The surface this binder covers, on a bacterial anti-sigma factor antagonist, is mostly helical. It combines leucines, isoleucines and an aromatic ring with small residues and a few charges, and takes in a short stretch of loop.

Target sequence: MGISCKRNDEKKTATIQVEGQFDFSLHQAFRDAYRDLTLPGTHVRLDLSKTSYMDSSALGMILLLKEHTDKLGGKITLVSPSEAVNKILTIANFHKLLPVEN

Starting minibinder, 65 residues: SRERLEALGEAFVVIESVVVKGYSDEEARRRGREFRREIRRRGPPRDLEELLFAWREFMEELARQ

Predicted complex (target, then binder):
């Protein structure tokens, strides 16, 4: 299914879910999911619970999302990475850059 | 920040080479250095998005070798 986004402007939250393979083919859809998030202080949850695979381009795309949320004065949390996805996050040392929830 | 973007791009190439493509550590580091030299030569990326597109181009070219 790719990318979906659910937003709650009252709570200033948005959940972006990536289903399946998170690679560069999703670049445009991923950007489209967050580009319209403009409320200051928005907390973005990137839901990786249905992400079966992630490559290094996905790491770059996550950093782009982090830049967007930082400009808003908000924050980003990675949610429920599988063991395979968490392996790449660990090798890239992403736990030091942004929160990861299981 | 230009130095930071270059280092990040190098790291992404190394990670992809080892974890996704299965290259040896030494070959992965060599390709990372090659990417960093290439983007310096062509005009270093100004932001993360430019870096990501340069990285995609580099990895696609690498796959043809």
């Amino acid at each position: 299914m790719g990318i979906s986004c659910k937003r709650n402007d009252e709570k200033k939250t948005a959940t972006i879910q990536v289903e399946g393979q998170f690679d560069f083919s999703l670049h445009q859809a991923f950007r489209d999911a967050y580009r319209d998030l403009t409320l200051p202080g928005t907390h973005v949850r990137l839901d990786l619970s249905k992400t079966s695979y992630m490559d290094s381009s996905a790491l770059g795309m996550i950093l782009l999302l982090k830049e967007h949320t930082d400009k808003l004065g908000g924050k980003i949390t990675l949610v429920s990475p599988s063991e395979a996805v968490n392996k790449i996050l660990t090798i890239a040392n992403f736990h030091k850059l942004l929160p990861v929830e299981n | 920040s230009r130095e930071r973007l270059e280092a990040l791009g190098e790291a992404f190439v190394v990670i992809e080479s080892v974890v996704v493509k299965g290259y040896s550590d030494e070959e992965a580091r060599r390709r990372g250095r090659e990417f960093r030299r290439e983007i310096r030569r062509r005009g270093p990326p100004r932001d993360l998005e430019e870096l990501l597109f340069a990285w995609r181009e580099f990895m696609e070219e690498l796959a043809r070798q």

The binder meets this surface with its first and third helices. Structures and outcomes alike are computed, not measured, with each effect judged by comparing modelled interfaces. Each step makes one swap in the baseline, the best design so far, which changes only when a variant outranks it.

Is F12H worth pursuing for binding? No, it is predicted to bind far worse. Phe12, on the binder's first helix, lies against target Leu59 and Gly60 while its backbone hydrogen-bonds to target Ser56. Histidine yields no reliable model of the complex, so we can only infer that a polar ring suits this greasy spot poorly.

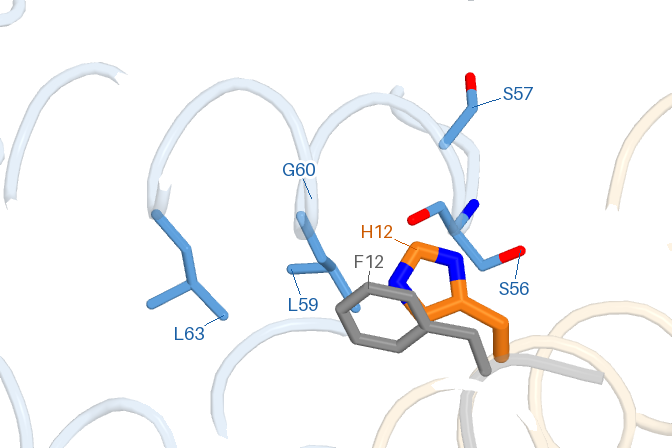
F12H, with the old side chain in gray, the new one in orange, and target Ser56, Leu59, Gly60 and their neighbours in blue. Only one of the repeated predictions is pictured each time, with dashes for its possible hydrogen bonds; only those that persist from model to model count as bonds in the text.

What's the binding verdict on I15W? Unfavorable: weaker predicted binding. The binder's Ile15, a turn further along, touches target Ala92. With tryptophan the binder cannot be placed with confidence, perhaps because the double ring needs more room than the site offers.

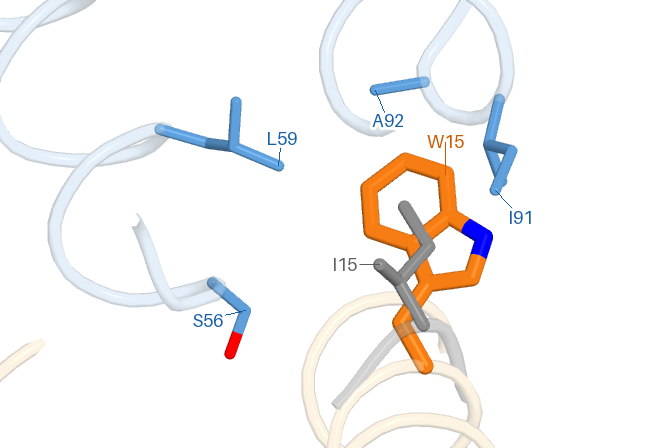
I15W beside target Ser56, Leu59, Ile91 and Ala92.

Should we expect E49S to boost binding? No, expect a decline. Glu49, on the binder's third helix, forms a salt bridge with target Arg31. Serine is uncharged and probably too short to reach, although the variant's structure is too uncertain to show this.

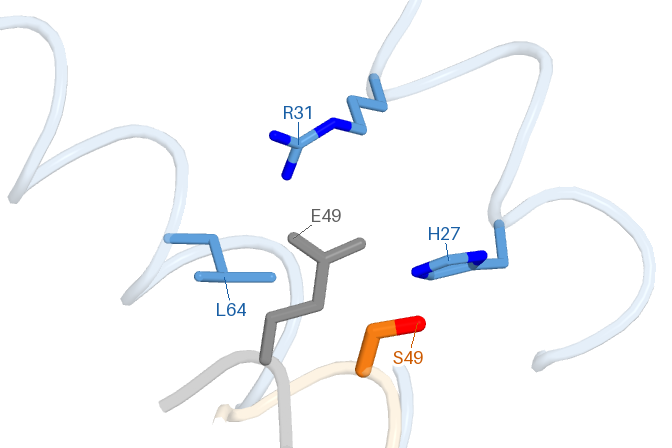
E49S near target His27, Arg31 and Leu64.

If we make F53V, does binding suffer? Yes, it is predicted to suffer. The binder's Phe53, also on the third helix, rests against the rings of target Phe24 and His27. Valine leaves the binding geometry unresolved; presumably so small a side chain cannot cover both rings.

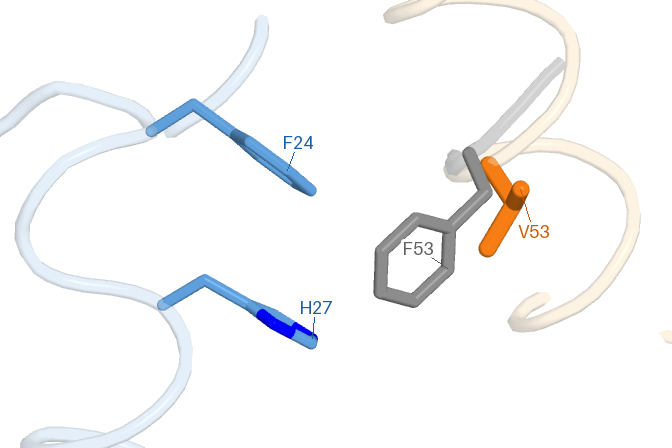
F53V with target Phe24 and His27.

If E49A is the only difference from the baseline, does binding remain the same? No, predicted binding decreases. Alanine cannot replace the salt bridge from binder Glu49 to target Arg31, and no dependable complex emerges. Two short replacements now suggest that reaching the arginine matters.

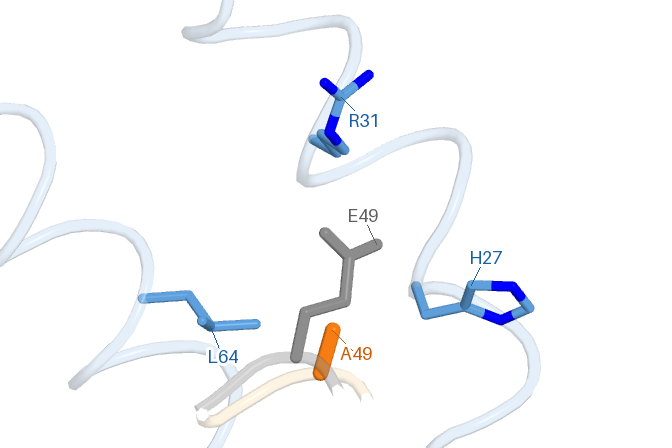
E49A facing target His27, Arg31 and Leu64.

Is the L52Y variant worth pursuing? No, it is expected to bind worse. Leu52, on the binder's third helix, fits against target Phe24, Ser57 and Gly60. Tyrosine's contacts cannot be assigned reliably, but its ring and hydroxyl may be hard to accommodate so near the target's backbone.

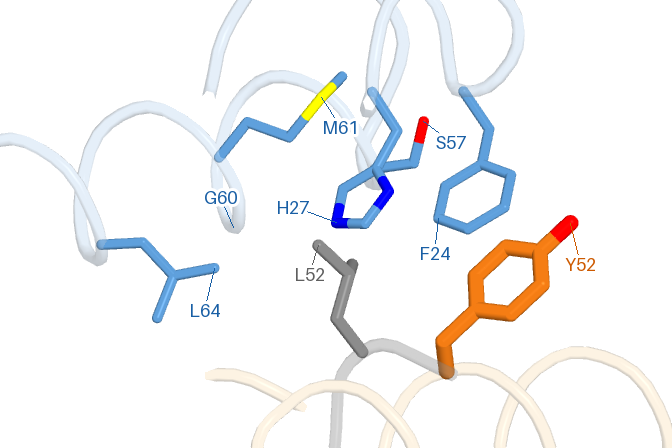
L52Y amid target Phe24, Ser57, Gly60, Met61 and Leu64.

What's the verdict on E16D? Favorable: stronger predicted binding. Glu16, on the binder's first helix, hydrogen-bonds to the backbone and side chain of target Ser56, close to the like charge of target Asp55. Aspartate keeps the first bond and makes the second through its own backbone, while binder Phe12 gains packing against that serine. The like charge is still close, so a snugger fit seems the likelier explanation. E16D joins the baseline.

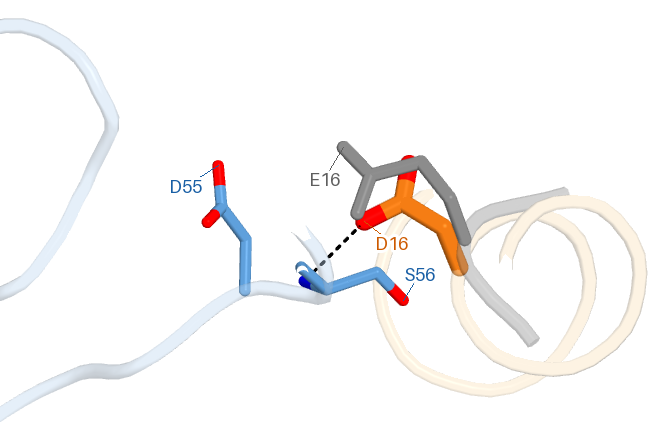
E16D next to target Asp55 and Ser56.

Should we expect R56H to boost binding? Yes, a boost is predicted. Arg56, on the binder's third helix, leans on target Phe24, and histidine does the same. A compact ring may suit that aromatic partner better than a long charged chain, though the contacts alone do not settle it. R56H is carried forward.

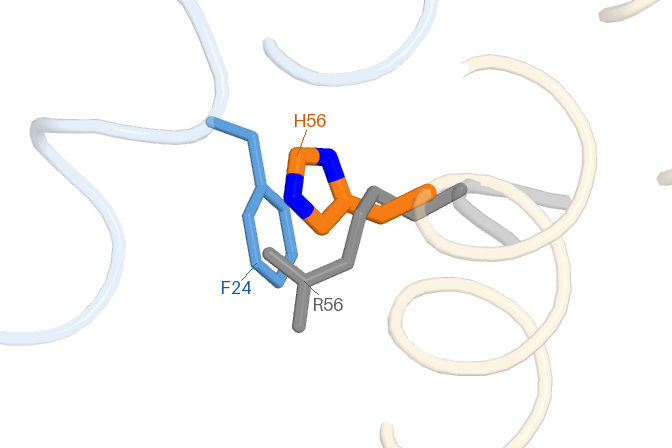
R56H alongside target Phe24.

If we make S17L, does binding suffer? No, modelled binding actually improves. Neither serine nor leucine at this position in the binder's first helix keeps steady contact with the target, so the contacts offer no explanation. Leucine's greater preference for helices might help indirectly. S17L enters the baseline.

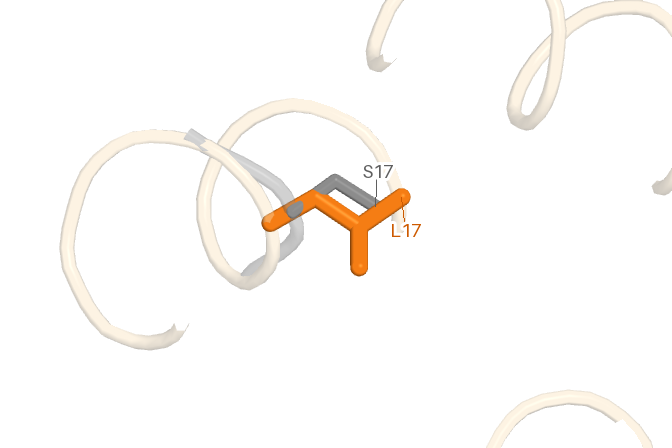
S17L, with no target residue near enough to draw.

With E49Q as the only difference from the baseline, does binding remain the same? Yes, the prediction is about the same. The binder's salt bridge to target Arg31 becomes a hydrogen bond. Set beside serine and alanine, glutamine suggests that length and a polar tip matter more than charge. The baseline keeps Glu49.

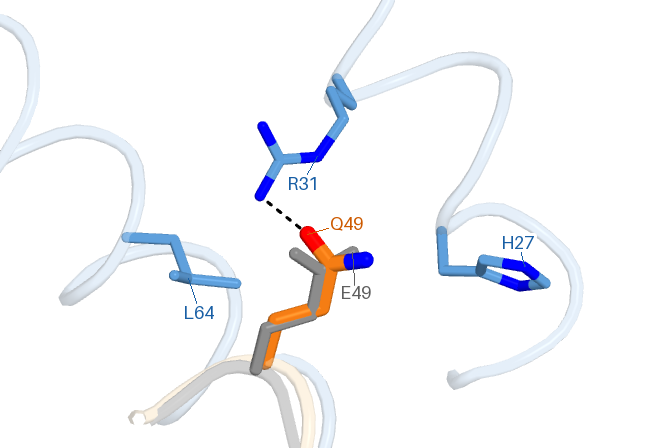
E49Q with target His27, Arg31 and Leu64.

Is L48S worth pursuing? No, predicted binding is far worse. Leu48, on the binder's third helix, covers target Leu63 and Leu64. Serine retains only the latter and adds a hydrogen bond to target Glu67. Elsewhere, binder Phe12 picks up target Leu63 and Phe94, while binder Ile15 loses target Ile88. The new contacts apparently cannot repay the lost hydrophobic cover.

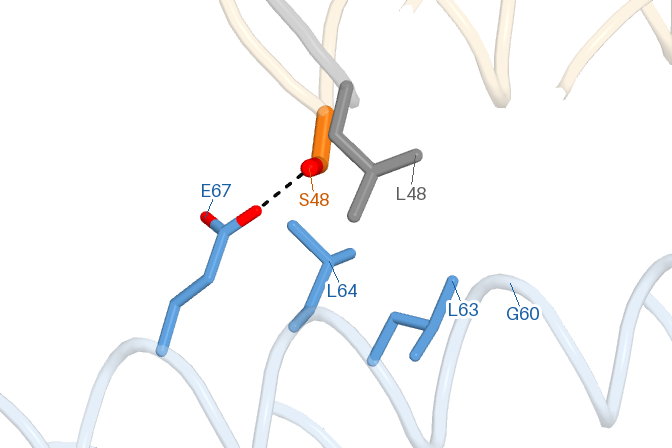
L48S near target Gly60, Leu63, Leu64 and Glu67.

What's the binding verdict on F12R? Unfavorable: much weaker predicted binding. The binder's Phe12 now nestles against target Ser56, Leu59 and Gly60, whereas arginine gives no trustworthy arrangement. Putting a charge on this largely nonpolar patch is probably costly, in keeping with the histidine result.

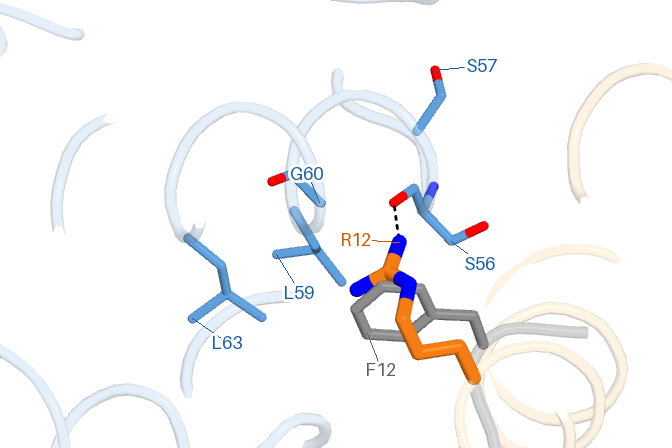
F12R beside target Ser56, Leu59, Gly60 and Leu63.

Should we expect D16T to boost binding? No, expect a steep decline. Threonine removes the like-charge pairing of binder Asp16 with target Asp55 and still hydrogen-bonds to target Ser56, but it loses the packing on that serine and the bond to its backbone. Binder Ile15 and Val20 also part from target Ile88 and Asp55, respectively. Both acids tried here bond to the target's backbone, which suggests that this link outweighs the nearby repulsion.

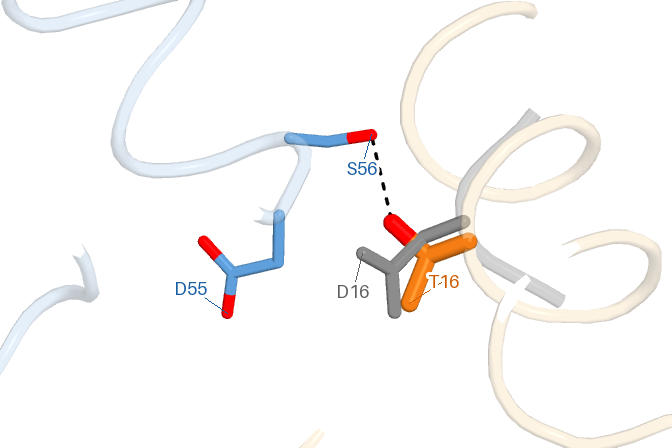
D16T with target Asp55 and Ser56.

If we make E38H, does binding suffer? No, it is predicted to hold roughly steady. Position 38 lies on the binder's second helix, where neither glutamate nor histidine has a lasting target contact, so there is probably little to gain or lose. Glu38 stays.

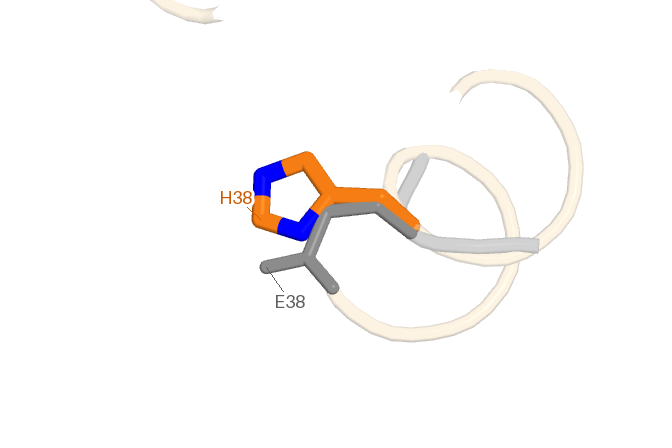
E38H, with no target residue within drawing distance.

If F12L is the only difference from the baseline, does binding remain the same? No, predicted binding increases. Binder Leu12 keeps the backbone hydrogen bond to target Ser56 and the packing on target Ser56 and Leu59. It gives up target Gly60, and the backbone of binder Asp16 loses its bond to target Ser56. Those losses do not explain a gain; perhaps a smaller, still hydrophobic side chain fits more easily. F12L joins the baseline.

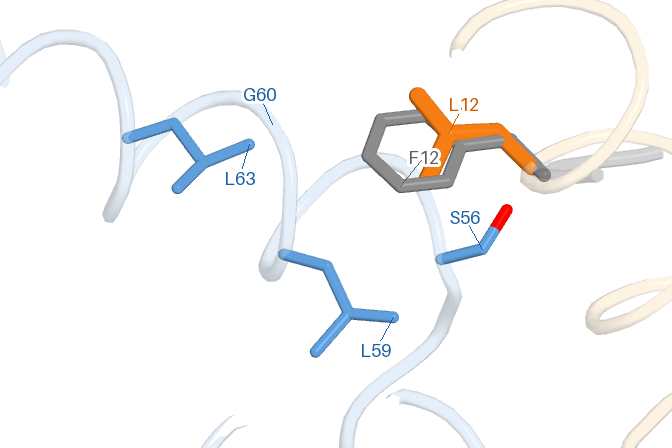
F12L among target Ser56, Leu59, Gly60 and Leu63.

Is L12N worth pursuing? No, it is predicted to bind far worse. Asparagine holds on to target Ser56 but loses target Leu59, and binder Leu52 shifts from target Gly60 and Met61 to target Phe24 and Ser57. Since asparagine is close to leucine in size, polarity is the likely problem, as with histidine and arginine.

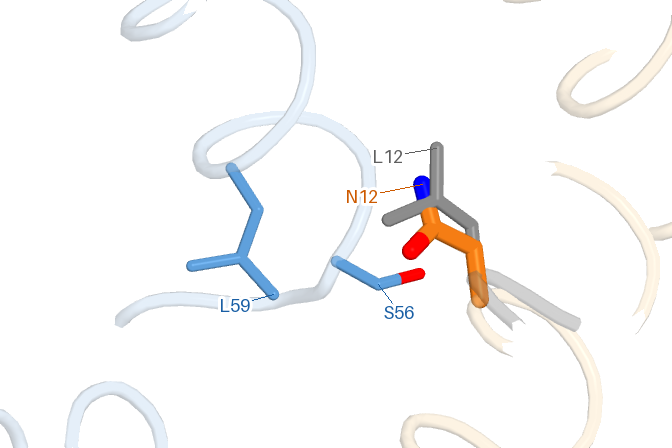
L12N next to target Ser56 and Leu59.

What's the verdict on L8Y? Unfavorable: weaker predicted binding. Leu8, on the binder's first helix, touches target Leu63, and so does tyrosine, leaving the decline unexplained by contacts. The bulkier, more polar side chain may fit less comfortably. Leu8 stays.

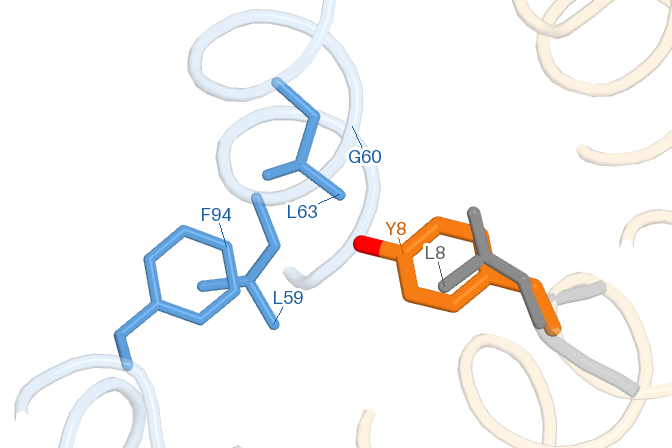
L8Y near target Leu59, Gly60, Leu63 and Phe94.

The best design overall carries F12L/E16D/S17L/R56H and ranks far above the start in predicted binding.

Its sequence: SRERLEALGEALVVIDLVVVKGYSDEEARRRGREFRREIRRRGPPRDLEELLFAWHEFMEELARQ

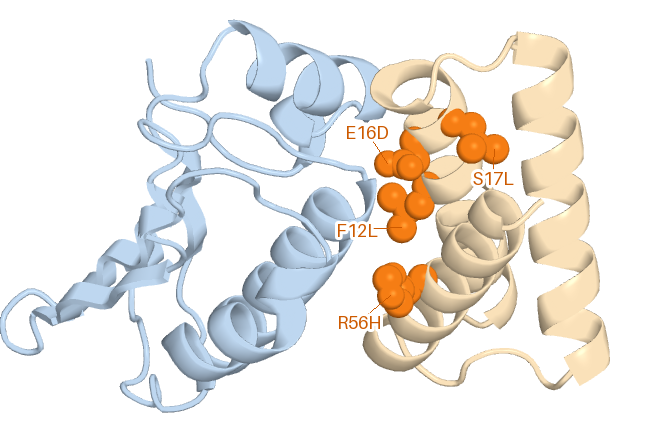
The final complex, with the target in pale blue, the binder in pale orange and the F12L/E16D/S17L/R56H side chains as orange spheres.

So what does this target want from a binder? On the first helix, the predictions favor medium-sized hydrophobic side chains: Leu8 against target Leu63, Leu12 against target Ser56 and Leu59, and Ile15 against target Ile88, Ile91 and Ala92. They also favor an acid at binder position 16, preferably aspartate, bonded to the backbone of target Ser56, and leucine at binder position 17 despite its lack of steady contact.

On the third helix, they favor Leu48 over target Leu63 and Leu64, Leu52 beside target Gly60 and Met61, and the rings of binder Phe53 and His56 around target Phe24. Binder position 49 does best with glutamate or glutamine, long enough to reach target Arg31.

The largest predicted losses come from polar or charged residues at binder position 12, threonine at 16 and serine at 48. The predictions also argue against bulky aromatics at 8, 15 and 52, and against short side chains at 49 and 53.